Reading antibody mutations against a Francisella ApeI dehydratase-like protein

The target is an ApeI dehydratase-like domain-containing protein from Francisella, possibly a single domain of it: MNKHLKINNIQNIDDCCVLVSAQVLHECDFFKGHFQERAILPGIAQVDFVINLASQIFGINKLSFGNIPQVKFKKVILPNDDIEIKITNNNNTITFEISVNNQVASQGKIKYE

The starting antibody Fv, with heavy chain (HC) and light chain (LC) each numbered sequentially as shown: VH: QVQLQESGPGLVKPSETLSLTCTVSGFSLRIRGNHWVRQAPGKGLEWLGVIISPDLSLYNTPFTSRLTISVDTSKNQFSLKLSSVTAADTAVYYCARERHLAFAHWGQGTLVTVSS VL: EIVLTQSPDFQSVTPKEKVTITCRASQSVSTLLHWYQQKPDQSPKLLIKHASTLLSGIPSRFSGSGSGTDFTLTINSLEAEDAATYYCQQSRHYPGTFGQGTKLEIK

In silico complex, binder last:
Amino acid sequence: MNKHLKINNIQNIDDCCVLVSAQVLHECDFFKGHFQERAILPGIAQVDFVINLASQIFGINKLSFGNIPQVKFKKVILPNDDIEIKITNNNNTITFEISVNNQVASQGKIKYE
Amino acid sequence: QVQLQESGPGLVKPSETLSLTCTVSGFSLRIRGNHWVRQAPGKGLEWLGVIISPDLSLYNTPFTSRLTISVDTSKNQFSLKLSSVTAADTAVYYCARERHLAFAHWGQGTLVTVSS
Amino acid sequence: EIVLTQSPDFQSVTPKEKVTITCRASQSVSTLLHWYQQKPDQSPKLLIKHASTLLSGIPSRFSGSGSGTDFTLTINSLEAEDAATYYCQQSRHYPGTFGQGTKLEIK
Repeated sequence: MNKHLKINNIQNIDDCCVLVSAQVLHECDFFKGHFQERAILPGIAQVDFVINLASQIFGINKLSFGNIPQVKFKKVILPNDDIEIKITNNNNTITFEISVNNQVASQGKIKYE
Repeated sequence: QVQLQESGPGLVKPSETLSLTCTVSGFSLRIRGNHWVRQAPGKGLEWLGVIISPDLSLYNTPFTSRLTISVDTSKNQFSLKLSSVTAADTAVYYCARERHLAFAHWGQGTLVTVSS
Repeated sequence: EIVLTQSPDFQSVTPKEKVTITCRASQSVSTLLHWYQQKPDQSPKLLIKHASTLLSGIPSRFSGSGSGTDFTLTINSLEAEDAATYYCQQSRHYPGTFGQGTKLEIK
């Protein structure tokens, strides 16, 4: 987590929904092995961020996330971007939305056991 | 029935580190939602910080350079360290556990006096 | 940081009367506003969560209302045992700030 995101704040929308404000670090391991000037945050890294945050914030066992995520990617996320990650936990399903500059970059859902 | 109990030295010298431990009993320690709150004599309640996971904690702004909150799940404990204390840190210190974002469970509180 | 301002700071009250305590937030906290009672030399005790939800075991004379920035705790018929300090607290934003407290005394 600390190598990938700097968490700036967490806002509780309600019992089941949080908004996480963070910065994607240029030191992020997901950028290594690529040309840094043209690196983008991979979709698998975005899913990984959501799973880890959901596990930490809602107390979900990470091993419970065995299902294939349903994700749409709308806008690239770059090193040093400030992002907002909205995470909702309902009915054994994590729904998420990641935004950059108030525009949705990705959204989806991940079922857990 | 969930119980929280603070423990640690009641007297700490200025410039040293205040260390407290909260022991949880009657239920396995859930890492998220364990808070520290303090109350100076005759004053109101002041939120210090929360541990969400072993590597994610949030602190009240005045304390970000001096405060560390940690957890030991094998001992059902979470802890507070406040460095470089002054007389202004004299207070009753409470551990509190949230349920549904409210502090449903509180320890009895422990007075820590910062004095030479 | 969200500032919570309670009113009044202090009130001396006759038993059986209705008491109203207000809490105003410097910005919206939705319904994530909670009320605690603290008696001398005791830990705070949660009375009401999420603006209006009364905790199990709390007398029905206690009620809460409000959303956004303006919240009210009401004690409909004050009992002598209700003499205490009352705090509001918001959990919408970190830090999870407390109001300054309202002390109720019995005449």

All structures and outcomes here are computed predictions, and none has been checked by experiment.

Q: LC Y94, in CDR-L3, rests against target I10. What happens when LC Y94V replaces its aromatic ring with a small, branched side chain?

A: The mutant underperforms in silico, so the starting design remains the parent sequence. The valine still touches target I10 and adds a backbone-to-backbone hydrogen bond with it. That bond apparently does not make up for whatever the tyrosine provides.

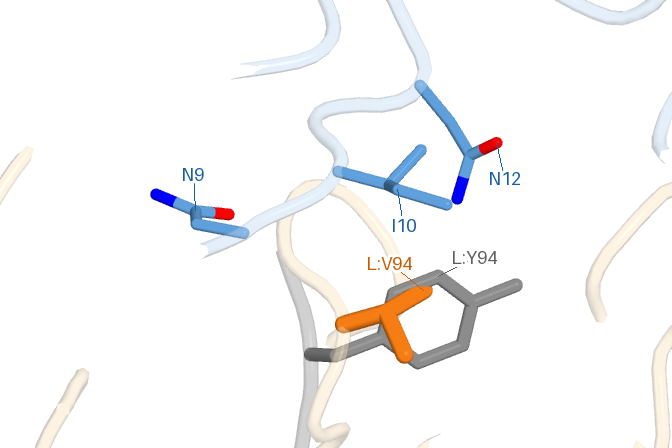
LC Y94V near target N9, I10 and N12, with the old side chain in gray, the new one in orange and target residues in blue. Only one of the repeated predictions is pictured each time, with dashes for its possible hydrogen bonds; only those that persist from model to model count as bonds in the text.

Q: In the same loop, the backbone of LC R92 hydrogen-bonds to the backbone of target N12. How does LC R92K, which keeps the positive charge, compare?

A: Predicted affinity is about the same, and the mutation is not kept. The lysine preserves the backbone bond, and it also touches and hydrogen-bonds to target Q11. Such a polar contact may gain little, since both partners could otherwise bond to water.

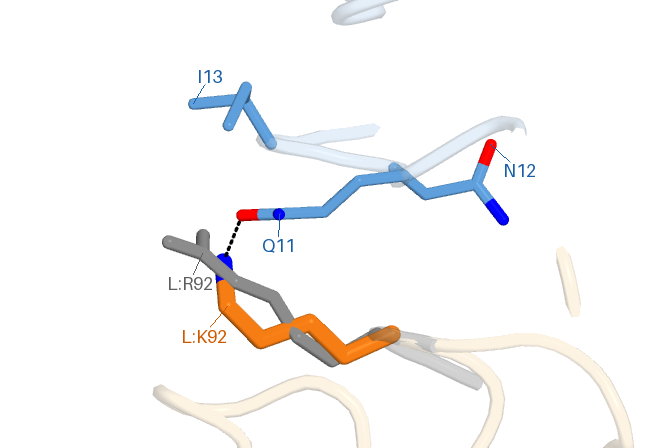
LC R92K beside target Q11, N12 and I13.

Q: LC Y94F removes only the hydroxyl from the tyrosine that lies against target I10. What does this do?

A: It is expected to reduce affinity sharply, and the tyrosine stays. The phenylalanine still meets target I10, and LC R92 even gains a hydrogen bond to the backbone of target N12. The contacts do not explain the loss, though the hydroxyl may help to hold the antibody's own loops in shape.

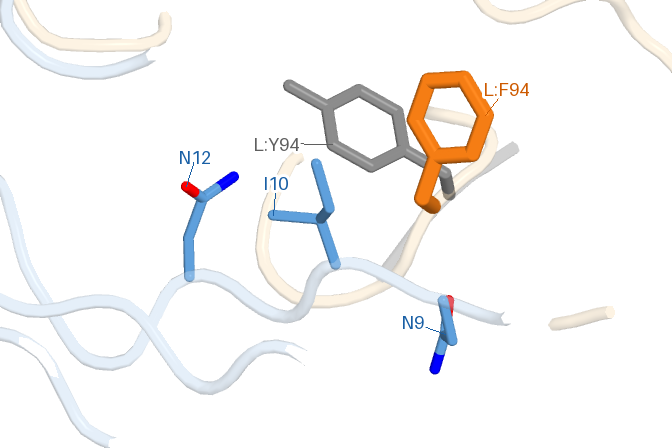
LC Y94F with target N9, I10 and N12.

Q: HC I52, in CDR-H2, sits against Q56 and I57 in a target helix. What follows from making it acidic with HC I52E?

A: The mutant underperforms badly in silico and is set aside. No reliable bound arrangement emerges, so there are no new contacts to interpret. A plausible reason is that a charged group would have to shed water to sit beside the nonpolar target I57.

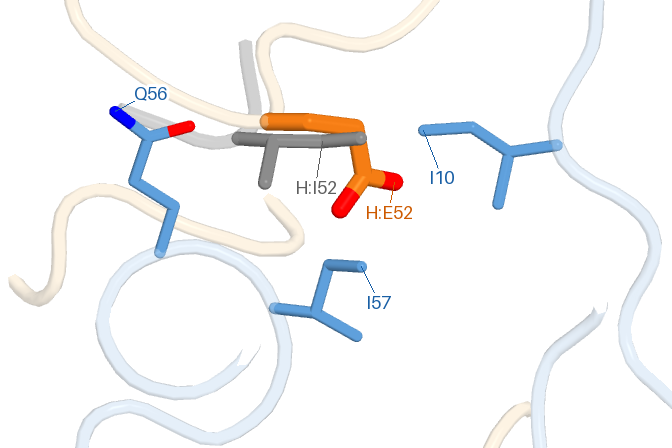
HC I52E with target I10, Q56 and I57.

Q: LC H93, in CDR-L3, contacts Q11 on a target strand. How does the aliphatic replacement LC H93I fare?

A: It is expected to enhance affinity, and this mutant becomes the parent sequence. The isoleucine lies against both target N9 and Q11, while the backbone of neighboring LC Y94 gains a hydrogen bond to target N9. Branched isoleucine favors an extended backbone, which may help the loop settle alongside the strand.

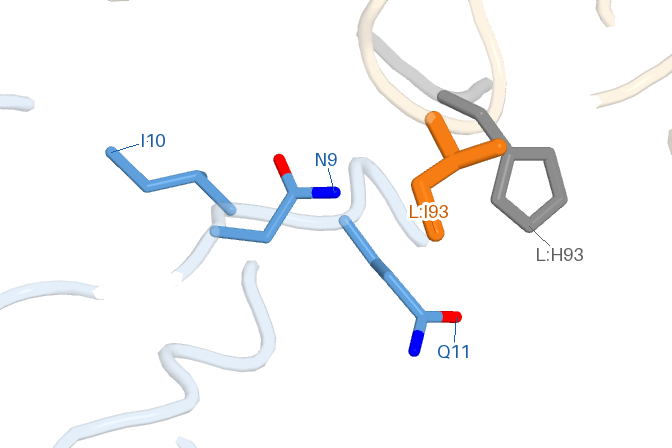
LC H93I beside target N9, I10 and Q11.

Q: With LC I93 in place, LC Y94 touches target I10 and bonds through its backbone to target N9. What does LC Y94V do in this setting?

A: It again underperforms in silico and is dropped. The backbone bond to target N9 survives, but the contact with target I10 disappears. Since the earlier replacements kept that contact and still lost ground, tyrosine probably contributes something beyond it.

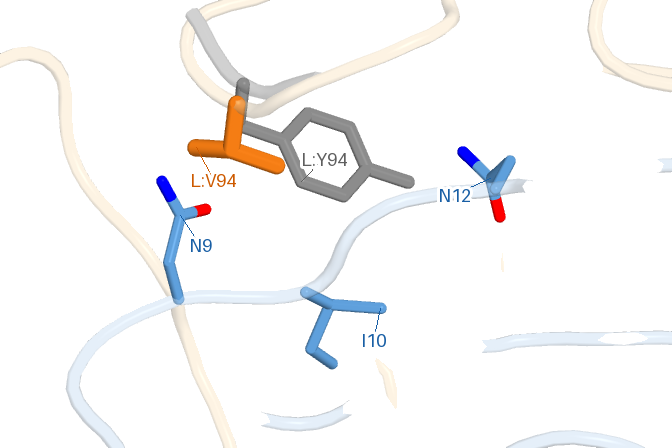
LC Y94V shown with target N9, I10 and N12.

Q: HC L56, in CDR-H2, leans on I7 of the target strand. What is the effect of HC L56Y, which brings a ring and a hydroxyl?

A: The mutation is expected to reduce affinity, so leucine remains. The tyrosine keeps the contact with target I7 and adds a hydrogen bond to its backbone. The cost of fitting a larger, flatter side chain may outweigh that bond.

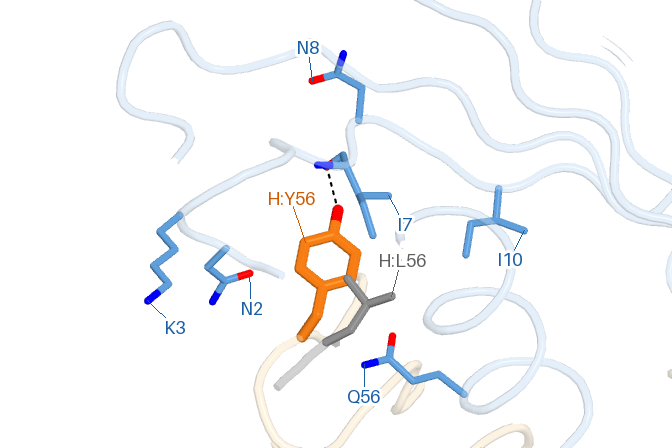
HC L56Y among target residues including I7, N8, I10 and Q56.

Q: HC L56F swaps the same leucine, next to target I7, for a ring without a hydroxyl. How does it compare with the parent sequence?

A: This mutant also underperforms in silico and is not kept. The phenylalanine touches target I7, but LC I93 loses its contact with target N9. Both aromatic replacements fall short, which suggests that the difficulty is the ring's size or shape.

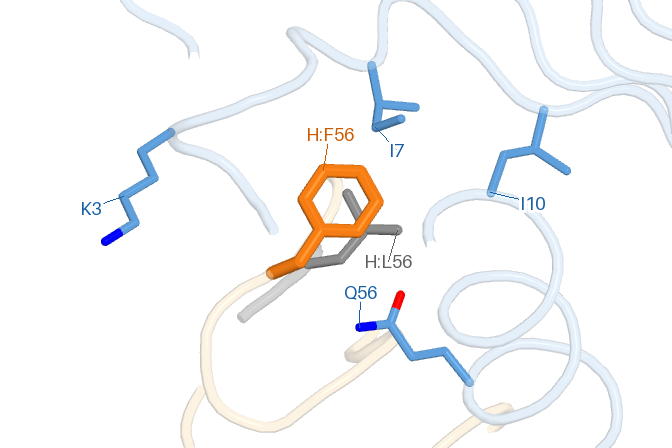
HC L56F with target K3, I7, I10 and Q56.

Q: In the parent sequence, HC R32 of CDR-H1 hydrogen-bonds to target N12 and lies against target I57. What happens when HC R32S shortens it?

A: Predicted affinity hardly moves, and the arginine is retained. The serine makes no consistent contact with the target, so the arginine's contacts seem to bring little net benefit here. Holding a long, flexible, charged side chain in place may cost about as much as it returns.

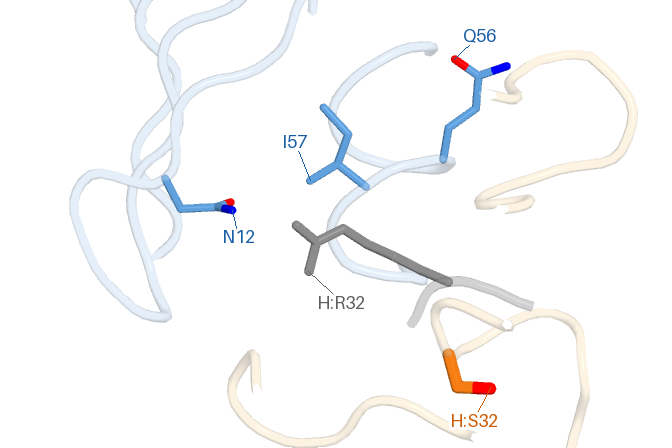
HC R32S near target N12, Q56 and I57.

Q: HC H100, in CDR-H3, touches and hydrogen-bonds to D15, an acidic residue in a target loop. What does the positively charged HC H100R do?

A: It performs on a par with the parent sequence in silico, and histidine stays. The arginine lies against target D15 and forms a salt bridge with it, while LC R92 picks up a contact with target Q11. Water may screen the charges enough to leave this pairing worth no more than the original hydrogen bond.

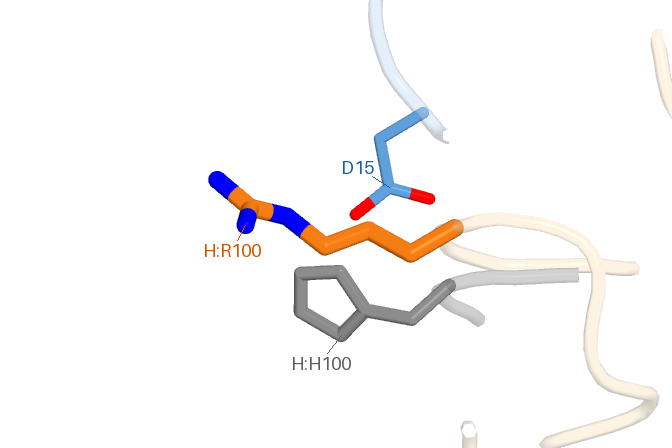
HC H100R beside target D15.

Q: LC L32, in CDR-L1, rests on target N12. How does the much larger side chain of LC L32W fare?

A: It is expected to reduce affinity greatly and is discarded. The tryptophan only grazes target N12 and I13. LC Y94 trades its backbone bond to target N9 for one to the backbone of target I10, and the hydrogen bonds from HC S53 to target Q56 and from HC H100 to target D15 are lost. Such widespread changes suggest that the ring pushes the target out of position.

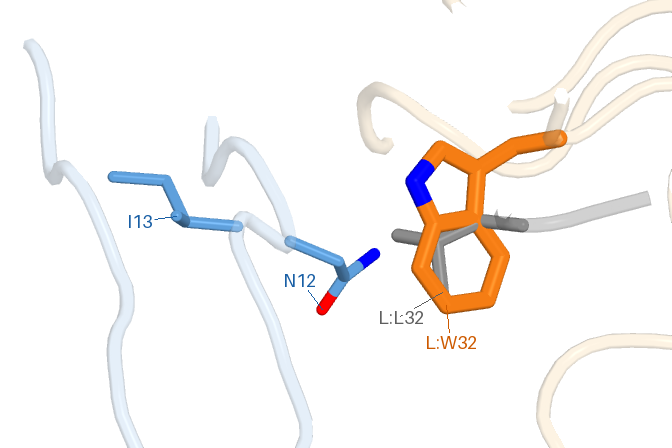
LC L32W with target N12 and I13.

Q: HC L101, in CDR-H3, also contacts target N12. What does tryptophan do here, in HC L101W?

A: The mutant underperforms by a wide margin in silico, so leucine is kept. The tryptophan reaches target N12, D14, D15 and V18 and hydrogen-bonds to the D14 backbone, and HC I52 gains contact with target Q56. However, HC H100 loses its hydrogen bond to target D15. The broader contact probably comes at the price of a distorted fit around CDR-H3.

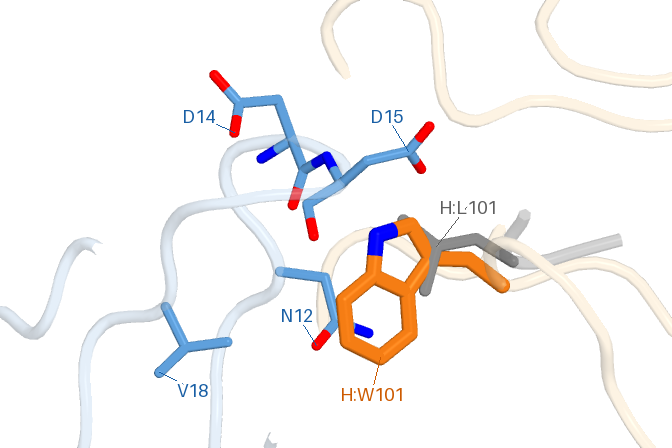
HC L101W among target N12, D14, D15 and V18.

Q: HC I31, in CDR-H1, has no persistent contact with the target. What comes of removing its side chain with HC I31G?

A: The mutant outperforms in silico and becomes the parent sequence, carrying LC H93I with it. The glycine only brushes target Q56, I57 and G59. Next door, though, HC R32 gains a hydrogen bond to the backbone of target D15 and a backbone-to-backbone bond with target I57, and HC I52 now meets target Q56. Glycine's small size and flexibility may let the loop settle closer to the helix.

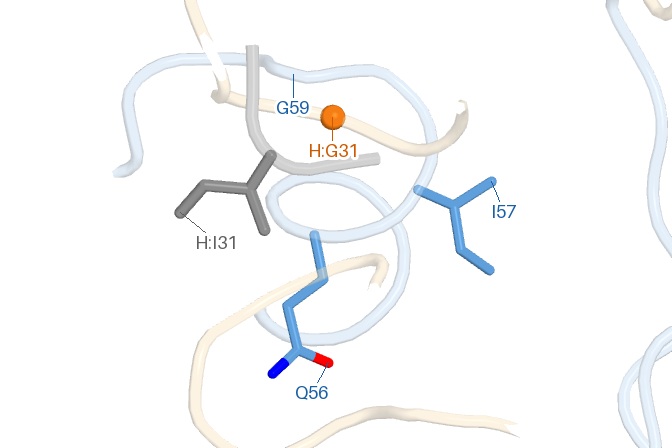
HC I31G near target Q56, I57 and G59, with the old binder laid onto the new pose.

Q: HC I52 now touches both target Q56 and I57. How does HC I52P, nonpolar but cyclic, compare?

A: It is expected to reduce affinity and is not carried forward. The proline makes only glancing contact with target Q56 and none with I57. Together with the glutamate result, this suggests a need for a nonpolar side chain long enough to reach the helix, although proline may also strain the backbone.

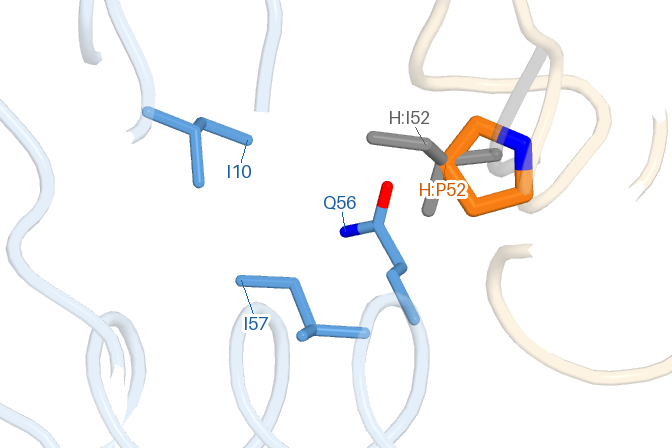
HC I52P with target I10, Q56 and I57.

Q: In the current parent sequence, HC L101 lies against target N12 and D14. What does HC L101Y do?

A: The mutant underperforms in silico, leaving the parent sequence unchanged. The tyrosine touches target N12, D14 and D15 and hydrogen-bonds to the D14 backbone. Meanwhile, HC R32 and HC H100 lose their hydrogen bonds to target D15, and HC I52 slips off target I57. Like tryptophan, it seems to gain contacts at its neighbors' expense.

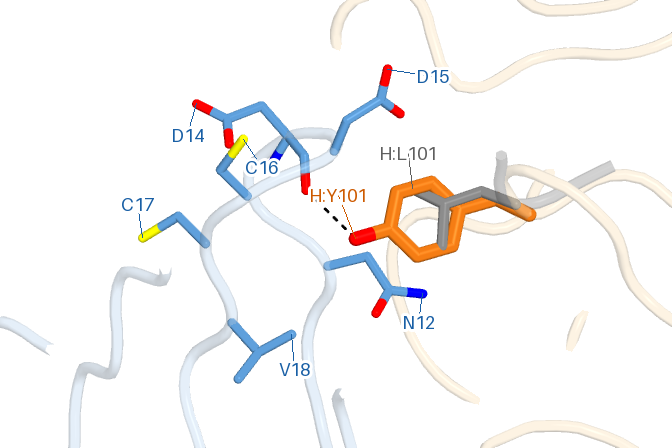
HC L101Y among target residues including N12, D14, D15 and V18.

Q: HC L101N replaces that leucine, beside target N12 and D14, with a polar side chain of similar size. What is the result?

A: The mutation is expected to reduce affinity, and leucine stays. The asparagine touches and hydrogen-bonds to target N12, and LC H50 gains a hydrogen bond to target D15, but the contact with target D14 is gone. Taken with the aromatic mutants, this points to a preference for a medium-sized nonpolar side chain, despite the polar surroundings.

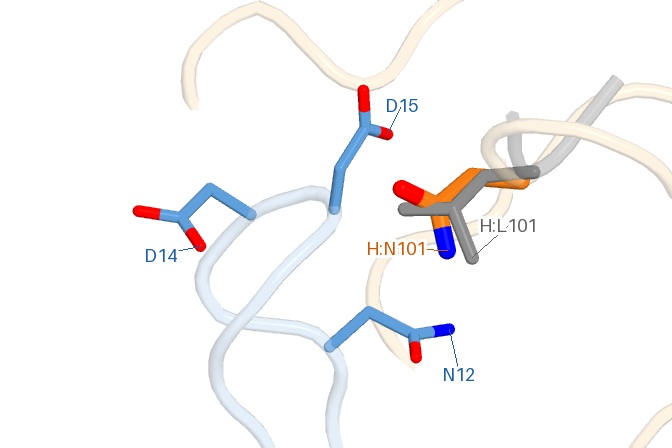
HC L101N beside target N12, D14 and D15.

Q: HC L58, in CDR-H2, sits against I10 of the target strand. How does the aromatic HC L58F fare?

A: It is expected to enhance affinity and joins the parent sequence. The phenylalanine covers target N9 as well as I10, and LC R92 gains contact with target Q11. Other contacts lapse: HC I52 with target I57, LC I93 with target Q11, and LC Y94 with target I10. The broad ring may fit the strand well enough to outweigh these losses.

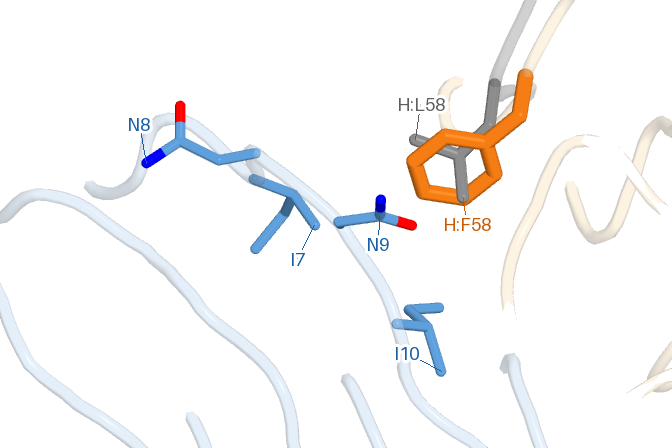
HC L58F with target I7, N8, N9 and I10.

Q: LC R92 now touches target Q11 and hydrogen-bonds to the backbone of target N12, both through its own backbone and through a further bond. What does the shorter, uncharged LC R92T do?

A: Predicted affinity is essentially unchanged, so arginine remains. The threonine keeps only the backbone-to-backbone bond with target N12. Since lysine is also neutral in effect, this position probably works mainly through its backbone.

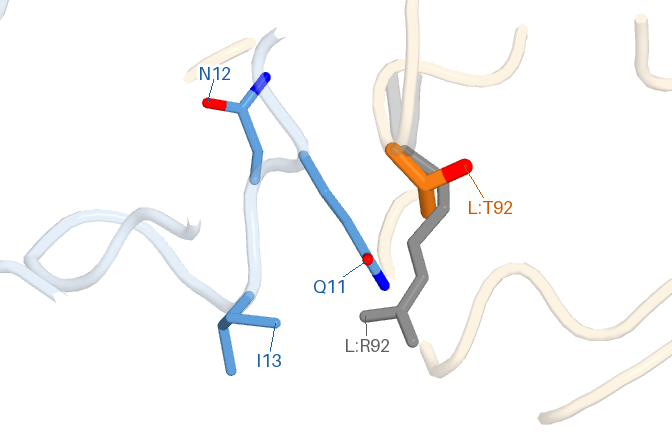
LC R92T beside target Q11, N12 and I13.

The best design combines LC H93I, HC I31G and HC L58F, has a confidently predicted interface, and far outperforms the start in silico: VH: QVQLQESGPGLVKPSETLSLTCTVSGFSLRGRGNHWVRQAPGKGLEWLGVIISPDLSFYNTPFTSRLTISVDTSKNQFSLKLSSVTAADTAVYYCARERHLAFAHWGQGTLVTVSS VL: EIVLTQSPDFQSVTPKEKVTITCRASQSVSTLLHWYQQKPDQSPKLLIKHASTLLSGIPSRFSGSGSGTDFTLTINSLEAEDAATYYCQQSRIYPGTFGQGTKLEIK

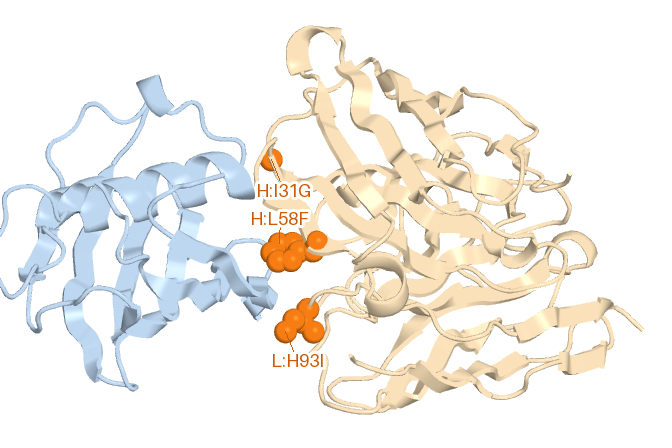
The whole final complex, with the target in pale blue, the binder in pale orange and the side chains that differ from the start as orange spheres.

The predictions favor a binder that holds both the target's strand and adjoining loop, from I7 to D15, and its helix at Q56 and I57. Along the strand, they favor phenylalanine at HC 58 over target N9 and I10, isoleucine at LC 93 against target N9, and leucines at HC 56 beside target I7 and at HC 101 and LC 32 around target N12. The backbones of LC S91 and LC R92 hydrogen-bond to target N12, and arginine, lysine and threonine serve about equally at LC 92. Tyrosine is preferred at LC 94, although its contacts do not show why. Either histidine or arginine at HC 100 suits target D15.

At the helix, the predictions favor isoleucine at HC 52 and glycine at HC 31, which appears to let the backbone of HC R32 bond to target I57. HC S53 and HC D55 hydrogen-bond to target Q56 in the final model, but no mutant tests them.

The predictions disfavor aromatic rings at HC 56 and HC 101, tryptophan at LC 32, asparagine at HC 101, glutamate or proline at HC 52, and valine or phenylalanine at LC 94. Several of these add hydrogen bonds and still lose ground, so a side chain's size and shape appear to be a better guide against this target than the extra bonds it can make.